Client: What is the target, and where does the binder sit?

Consultant: It is shikimate kinase, an enzyme of aromatic amino acid biosynthesis. The site is a mostly helical surface mixing hydrophobic and acidic side chains.

Client: The target sequence is: MKKIILLGYMGCGKSTIAKTLSKNIGVPFVDLDQYIEKKANSSINAIFEQRGEIHFRKLEHQAFVELLNSSEPMIIGLGGGTPCYANNHELLIGENVLSVYLKASIQTLFDRLSLNKSKRPLIADKSDDELKEFIAMHLFERSFYYNQAQFTVPVDDKTIDQTVLDIVATLA

The starting minibinder, 65 residues long, is: RVTKEQLIEFLASQVEEFEKLGLFEQFVKYAKRMIKKFFPDPDSEGILEEAEDLLEELVAARKKQ

Predicted starting complex, target first:
């Protein structure tokens, strides 16, 4: 039973790509953060505030392992932080796992995130220069873990359909 | 575990994008922080020196241009 793991920084287009891939290959898509929220009957923000980050990262790891051990093929979309905590990067490699880092350049991420930065607490109060530097620093720290994925598929200057075809090519 | 070779390869892979964005000084700062995070112990001094030498070469090359 093959699990396809999609990961990447916020703003890389993971959800849209995952939905299109799901339709293309006939495999259901599960968003890990939504799965955690459903199981906990609580938002991730509420879990952080009420139980703390360490507790959330334990729940996140447990949920990720649970999906990986299920009997059905699925596409699993990770939260942007998921690979970076609880040694989750080690779960990106396995006999029945195919993991893909959806890589967007700092400039692409800046262009996308600046359009709606007020919706994201981490970046809402940042000027354009502050945002670009924050993305650069934050992505630098996270991309070390993202690069542990088996494959890297760039998303810059590509349509969603072109990106999905590149992902399908890694499945061969 | 993270090896010296893995970290150096990662740092080398990041340099061009930061340089293009005019963020090379920030890159040097972030790279040094990451090296100390993964190799905090004095016995890792050779790894730190090798990575810092790479960063210094990149800085020197840029100042000539």
């Amino acid at each position: 039973m093959k699990k396809i793991i999609l990961l990447g920084y916020m703003g890389c287009g993971k959800s849209t790509i995952a939905k299109t891939l799901s339709k293309n290959i006939g495999v259901p898509f599960v968003d890990l953060d939504q799965y955690i929220e459903k199981k906990a009957n609580s938002s991730i923000n509420a879990i952080f505030e009420q139980r703390g980050e360490i507790h959330f990262r334990k729940l996140e790891h447990q949920a990720f392992v649970e999906l990986l051990n299920s009997s059905e093929p699925m596409i699993i979309g990770l939260g942007g932080g998921t690979p970076c905590y609880a040694n989750n990067h080690e779960l990106l490699i396995g006999e029945n796992v195919l993991s893909v880092y959806l890589k967007a350049s700092i400039q692409t991420l800046f262009d996308r995130l600046s359009l709606n930065k007020s919706k994201r607490p981490l970046i809402a109060d940042k000027s354009d220069d502050e945002l670009k530097e924050f993305i650069a620093m934050h992505l630098f720290e996270r991309s070390f873990y993202y690069n542990q994925a088996q494959f890297t598929v760039p998303v810059d200057d590509k349509t969603i359909d072109q990106t999905v075809l590149d992902i399908v090519a890694t499945l061969a | 575990r993270v090896t010296k070779e893995q970290l150096i390869e990662f740092l080398a892979s990041q340099v061009e994008e930061f340089e293009k964005l005019g963020l090379f000084e920030q890159f040097v700062k972030y790279a040094k922080r990451m090296i100390k995070k993964f190799f905090p112990d004095p016995d890792s001094e050779g790894i730190l020196e090798e990575a810092e030498d790479l960063l210094e070469e990149l800085v020197a090359a840029r100042k000539k241009q």

Consultant: Residues numbered above 100 here belong to the target. Binder helix 1 lies against I106, A136, F140, S143 and F144, while helix 2 reaches E133, M137, F140, E141 and F144. All structures and outcomes are computed, with no experimental confirmation.

Client: What happens with E17S, F18M and R33K?

Consultant: The modelled interface deteriorates. E17 touches target S105 and I106 and hydrogen bonds to the I106 backbone, whereas serine makes no lasting contact. M18 keeps F140 but loses I106 and A136, and K33 drops the salt bridge to E141. Any of these losses could matter.

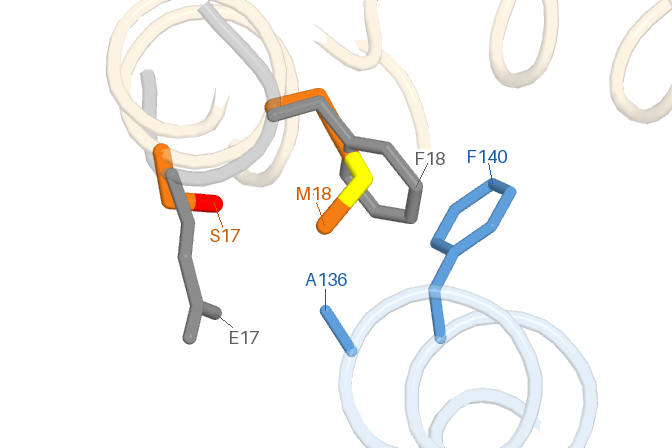
F18M and E17S near target A136 and F140, with the old binder laid onto the new pose, old side chains gray, new ones orange and target residues blue. Throughout, dashed lines are the polar contacts of just the one model drawn; the text counts only contacts that most of the models share.

Client: And L11I?

Consultant: Predicted binding is weaker. L11 in helix 1 rests against target F140, but isoleucine, branching nearer the backbone, only grazes it here.

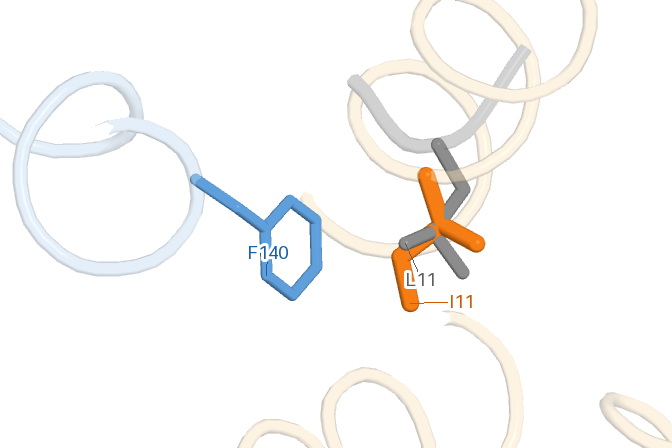
L11I beside target F140.

Client: What about Q14N with K37T?

Consultant: The modelled interface deteriorates sharply, leaving no reliable pose. Q14 lies against target F140, while K37 only brushes Y145. Both replacements are shorter, but their effects cannot be separated.

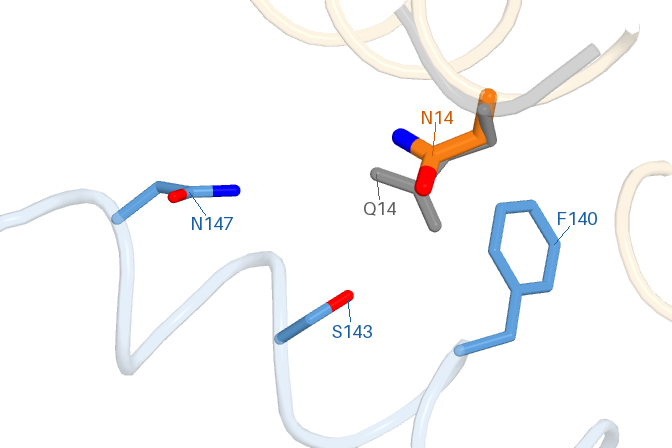
Q14N with target F140, S143 and N147.

Client: How do F10L and Y30E fare?

Consultant: Predicted binding is much weaker, and the binder cannot be placed confidently. F10 covers target F140, S143 and F144, and Y30 covers M137 and F140. Losing both rings and adding a negative charge near target glutamates could each contribute.

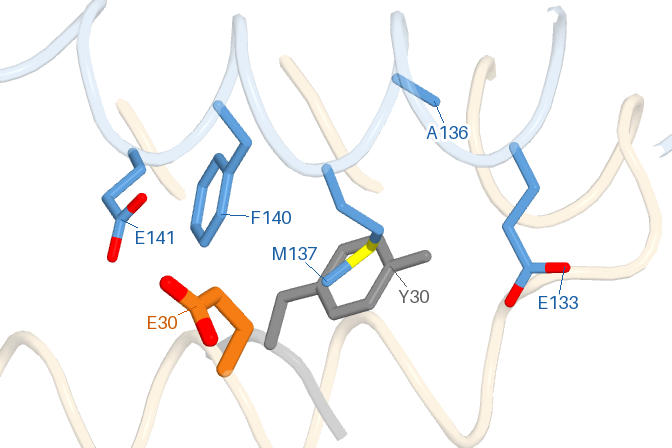
Y30E among target E133, A136, M137, F140 and E141.

Client: And Y30F alone?

Consultant: The modelled interface deteriorates greatly, with no dependable pose. Only a hydroxyl is removed, and Y30 shows no steady hydrogen bond to the target in this design, so the contacts do not explain it.

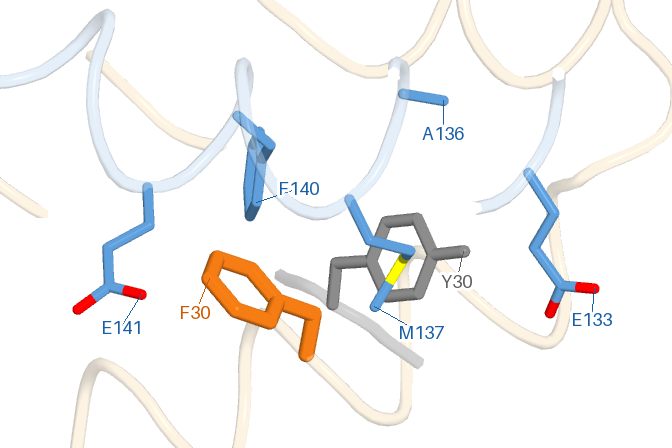
Y30F among target E133, A136, M137, F140 and E141.

Client: What does F10H do?

Consultant: It gives weaker predicted binding. Histidine keeps target S143 and F144 but trades packing against F140 for a hydrogen bond to its backbone. Here that bond apparently does not repay the lost hydrophobic contact.

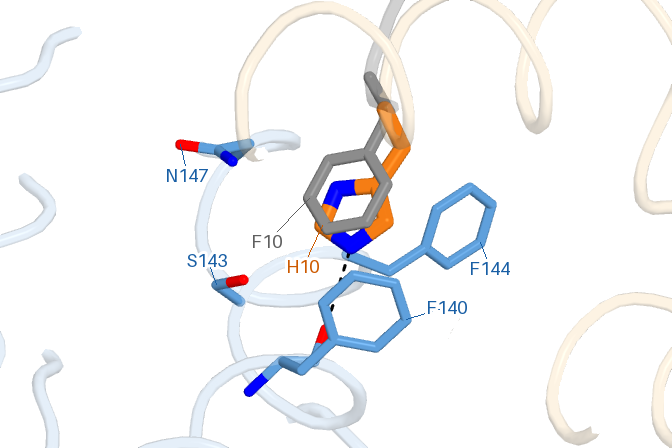
F10H with target F140, S143, F144 and N147.

Client: Suppose F10H comes with F18Y?

Consultant: The modelled interface improves, making this the running best. H10 behaves as before. Y18 keeps the ring's contacts with target I106, A136 and F140, and adds a hydrogen bond to the A136 backbone. Since F10H alone does worse, F18Y makes the difference, probably by anchoring a hydroxyl without sacrificing packing.

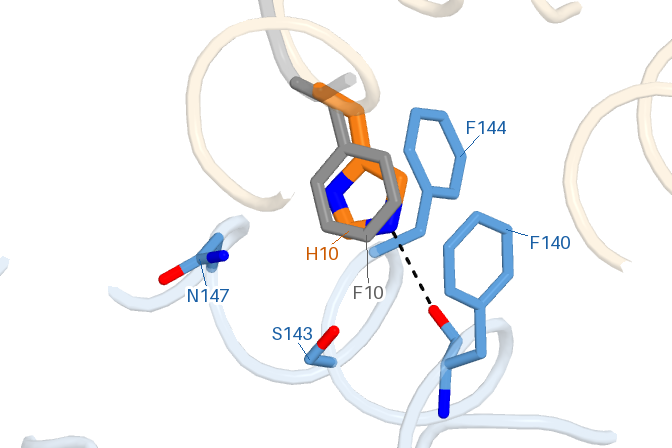
F10H, in the variant with F18Y, beside target F140, S143, F144 and N147.

Client: What about Y18R, L23F and F27M?

Consultant: Predicted binding is far weaker, and no trustworthy pose emerges. The rings of Y18 and F27 both leave target F140, and L23, which skims A136, grows bulkier. Lost aromatic packing is a plausible cause, though no substitution is isolated.

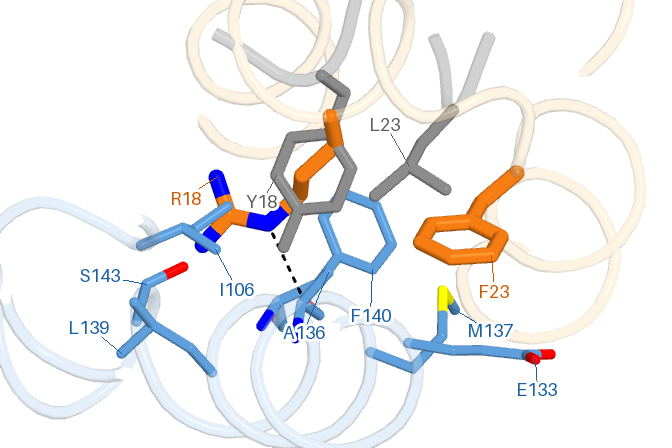
Y18R and L23F with target I106, E133, A136, M137, L139, F140 and S143.

Client: And L11I together with Q14L?

Consultant: Predicted binding is stronger, and the pair enters the running best. Q14 by now only grazes target F140, S143 and N147, whereas leucine settles against F140, as does I11. A hydrophobic side chain plausibly suits that ring better than an amide. L11I does worse alone in the starting design, so its effect may depend on its neighbours.

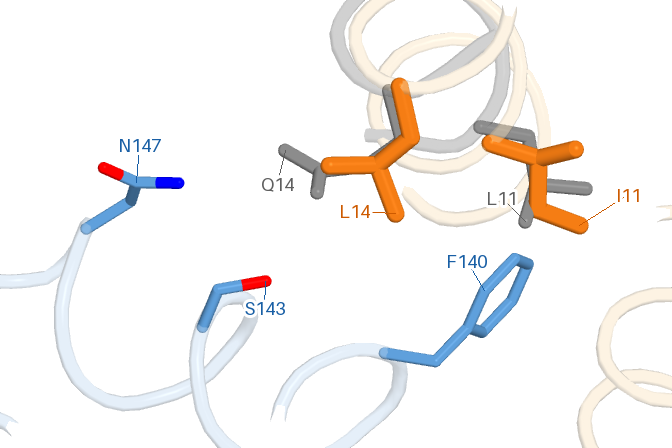
Q14L and L11I with target F140, S143 and N147.

Client: How about A31G, M34F and E56D?

Consultant: The modelled interface is about the same, so none is kept. F34 meets target F140, E141 and F144 just as methionine does, glycine loosens the contact with F140, and position 56 in helix 3 has no steady target contact.

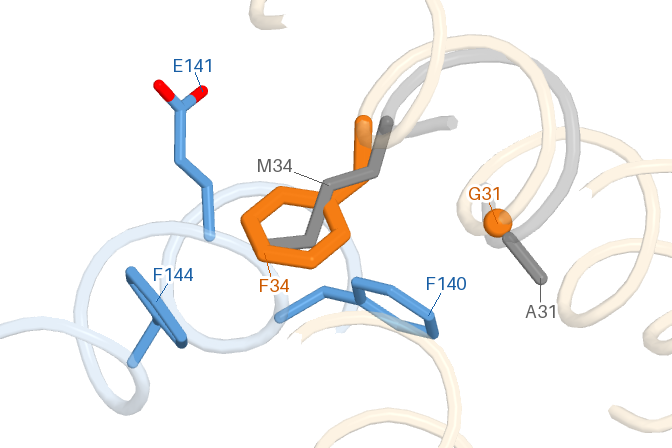
M34F and A31G with target F140, E141 and F144.

Client: What comes of F27W?

Consultant: The modelled interface improves, and W27 joins the running best. Both side chains lie against target F140 from helix 2, and the larger indole may cover it more fully. Binder F38 also gains contact with E141.

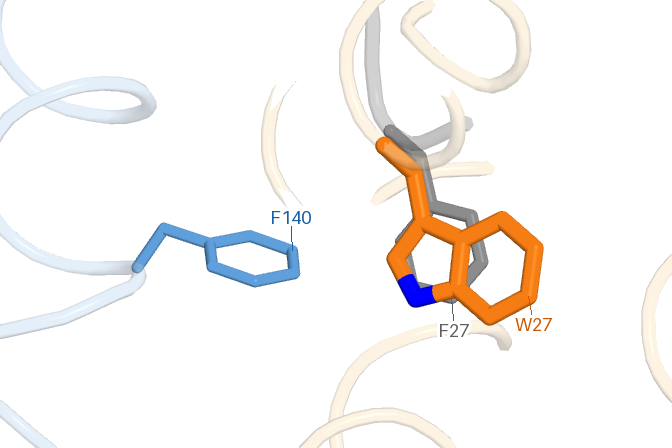
F27W beside target F140.

Client: And M34F with E45A and E49K?

Consultant: Stronger predicted binding carries all three into the running best. F34 retains target F140, E141 and F144, and binder L7 gains F144. Positions 45 and 49 in helix 3 make no steady target contact, though shedding negative charge may suit this site's glutamates. M34F also appears in an earlier neutral variant, so the credit remains uncertain.

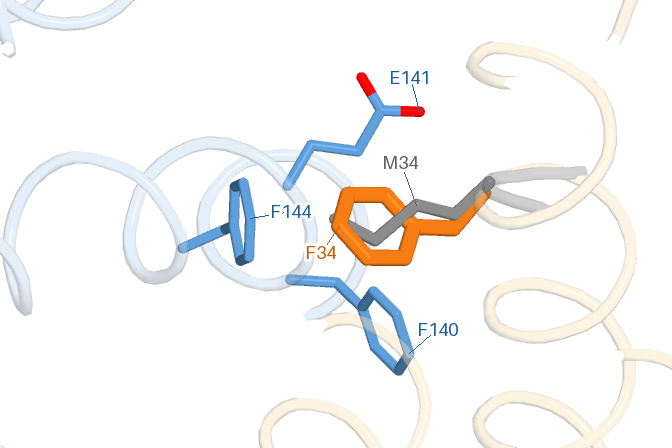
M34F with target F140, E141 and F144.

Client: What about E17L and Y18M?

Consultant: The modelled interface deteriorates severely, with no credible pose. Neither new side chain can supply the hydrogen bonds that E17 and Y18 make to the target backbone at I106 and A136. That end of helix 1 probably loses its anchoring.

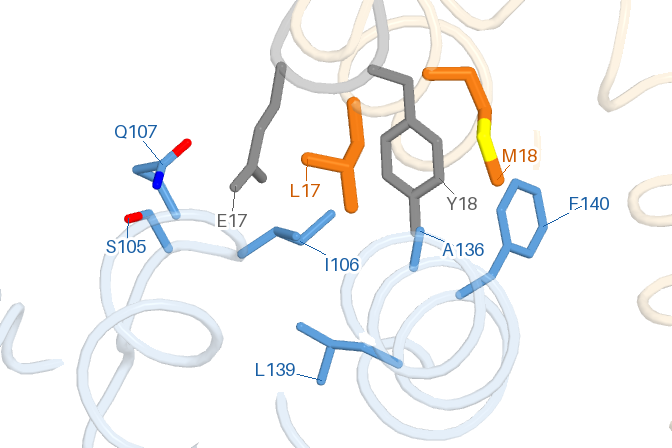
E17L and Y18M, laid onto the earlier design's pose, with target S105, I106, Q107, A136, L139 and F140.

Client: And Q6A with A31G?

Consultant: Predicted binding holds roughly steady, and the running best stands. Before and after, position 6 only brushes target F144 and position 31 only brushes F140, so little is at stake.

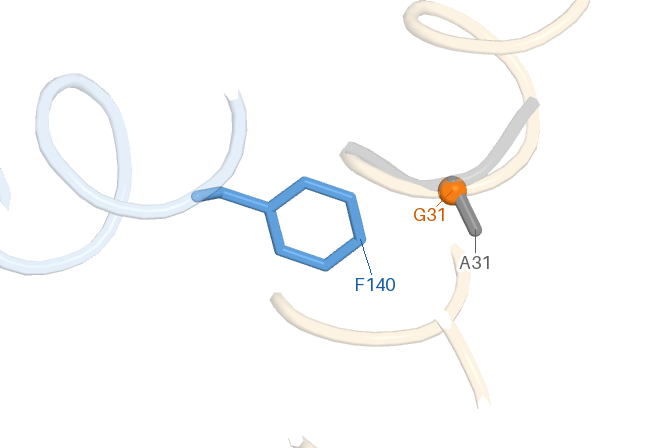
A31G beside target F140.

Client: What do L23M, Q26E and Y30F do?

Consultant: They leave the modelled interface essentially unchanged and are not kept. M23 gains packing against target A136, while E26 eases away from E133. F30 keeps A136, M137 and F140 but loses the hydrogen bond Y30 now makes to E133. New salt bridges, from binder K29 to E133 and R33 to E141, may compensate. Y30F is thus tolerated here, unlike in the starting design.

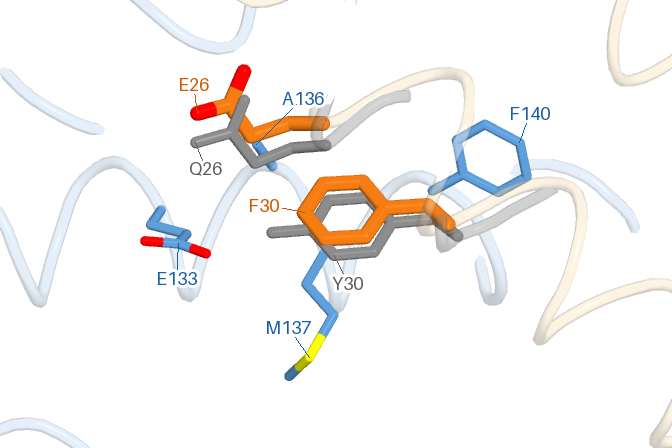
Y30F and Q26E with target E133, A136, M137 and F140.

Client: And L23M by itself?

Consultant: Predicted binding is much the same, so leucine stays. It only skims target A136, whereas methionine reaches K132, E133 and A136. Extra contact at this edge apparently adds little.

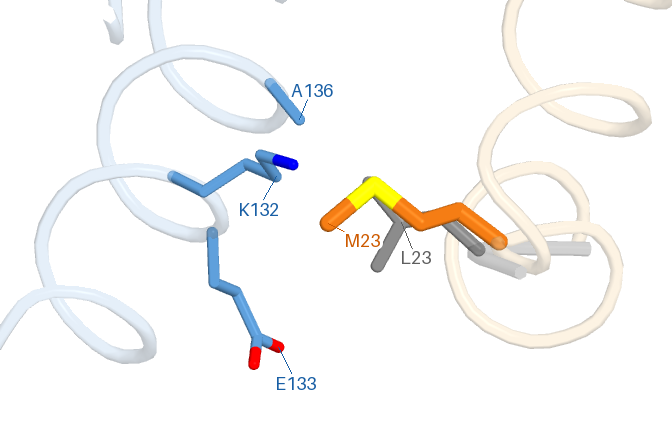
L23M with target K132, E133 and A136.

Client: Which design is best overall?

Consultant: The one carrying F10H, L11I, Q14L, F18Y, F27W, M34F, E45A and E49K. Its modelled interface is confident, and predicted binding is far stronger than at the start.

Its sequence is: RVTKEQLIEHIASLVEEYEKLGLFEQWVKYAKRFIKKFFPDPDSAGILKEAEDLLEELVAARKKQ

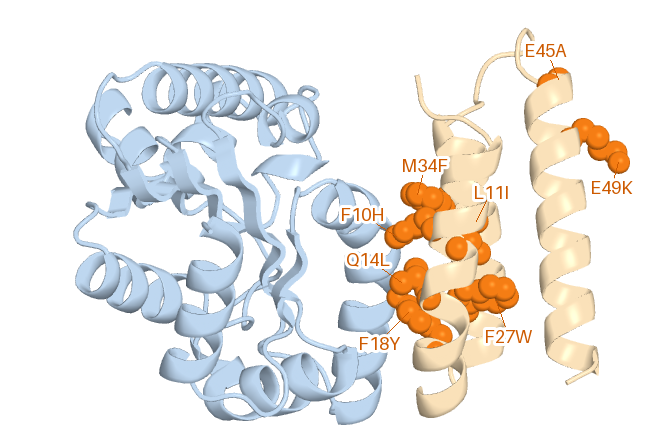
The final complex, with the target pale blue, the binder pale orange and side chains differing from the start as orange spheres.

Client: So what does this target want from a binder?

Consultant: The predictions favor surrounding target F140 with hydrophobic side chains: aliphatic at binder positions 11 and 14, aromatic at 18, 27 and 30, with tryptophan preferred at 27. Target F144 is covered by V2, L7, H10, F34 and F38.

They also favor polar groups that reach the target backbone while preserving packing, as E17 does at I106 and Y18 at A136. H10 bonds to the F140 backbone but brings no gain alone. Y30 and K37 engage the acidic E133 and E141.

Avoid stripping the rings around F140, replacing E17 and Y18 together, or shortening Q14 and K37 together, and treat removing the Y30 hydroxyl as risky. Positions 6, 23 and 31 appear more forgiving.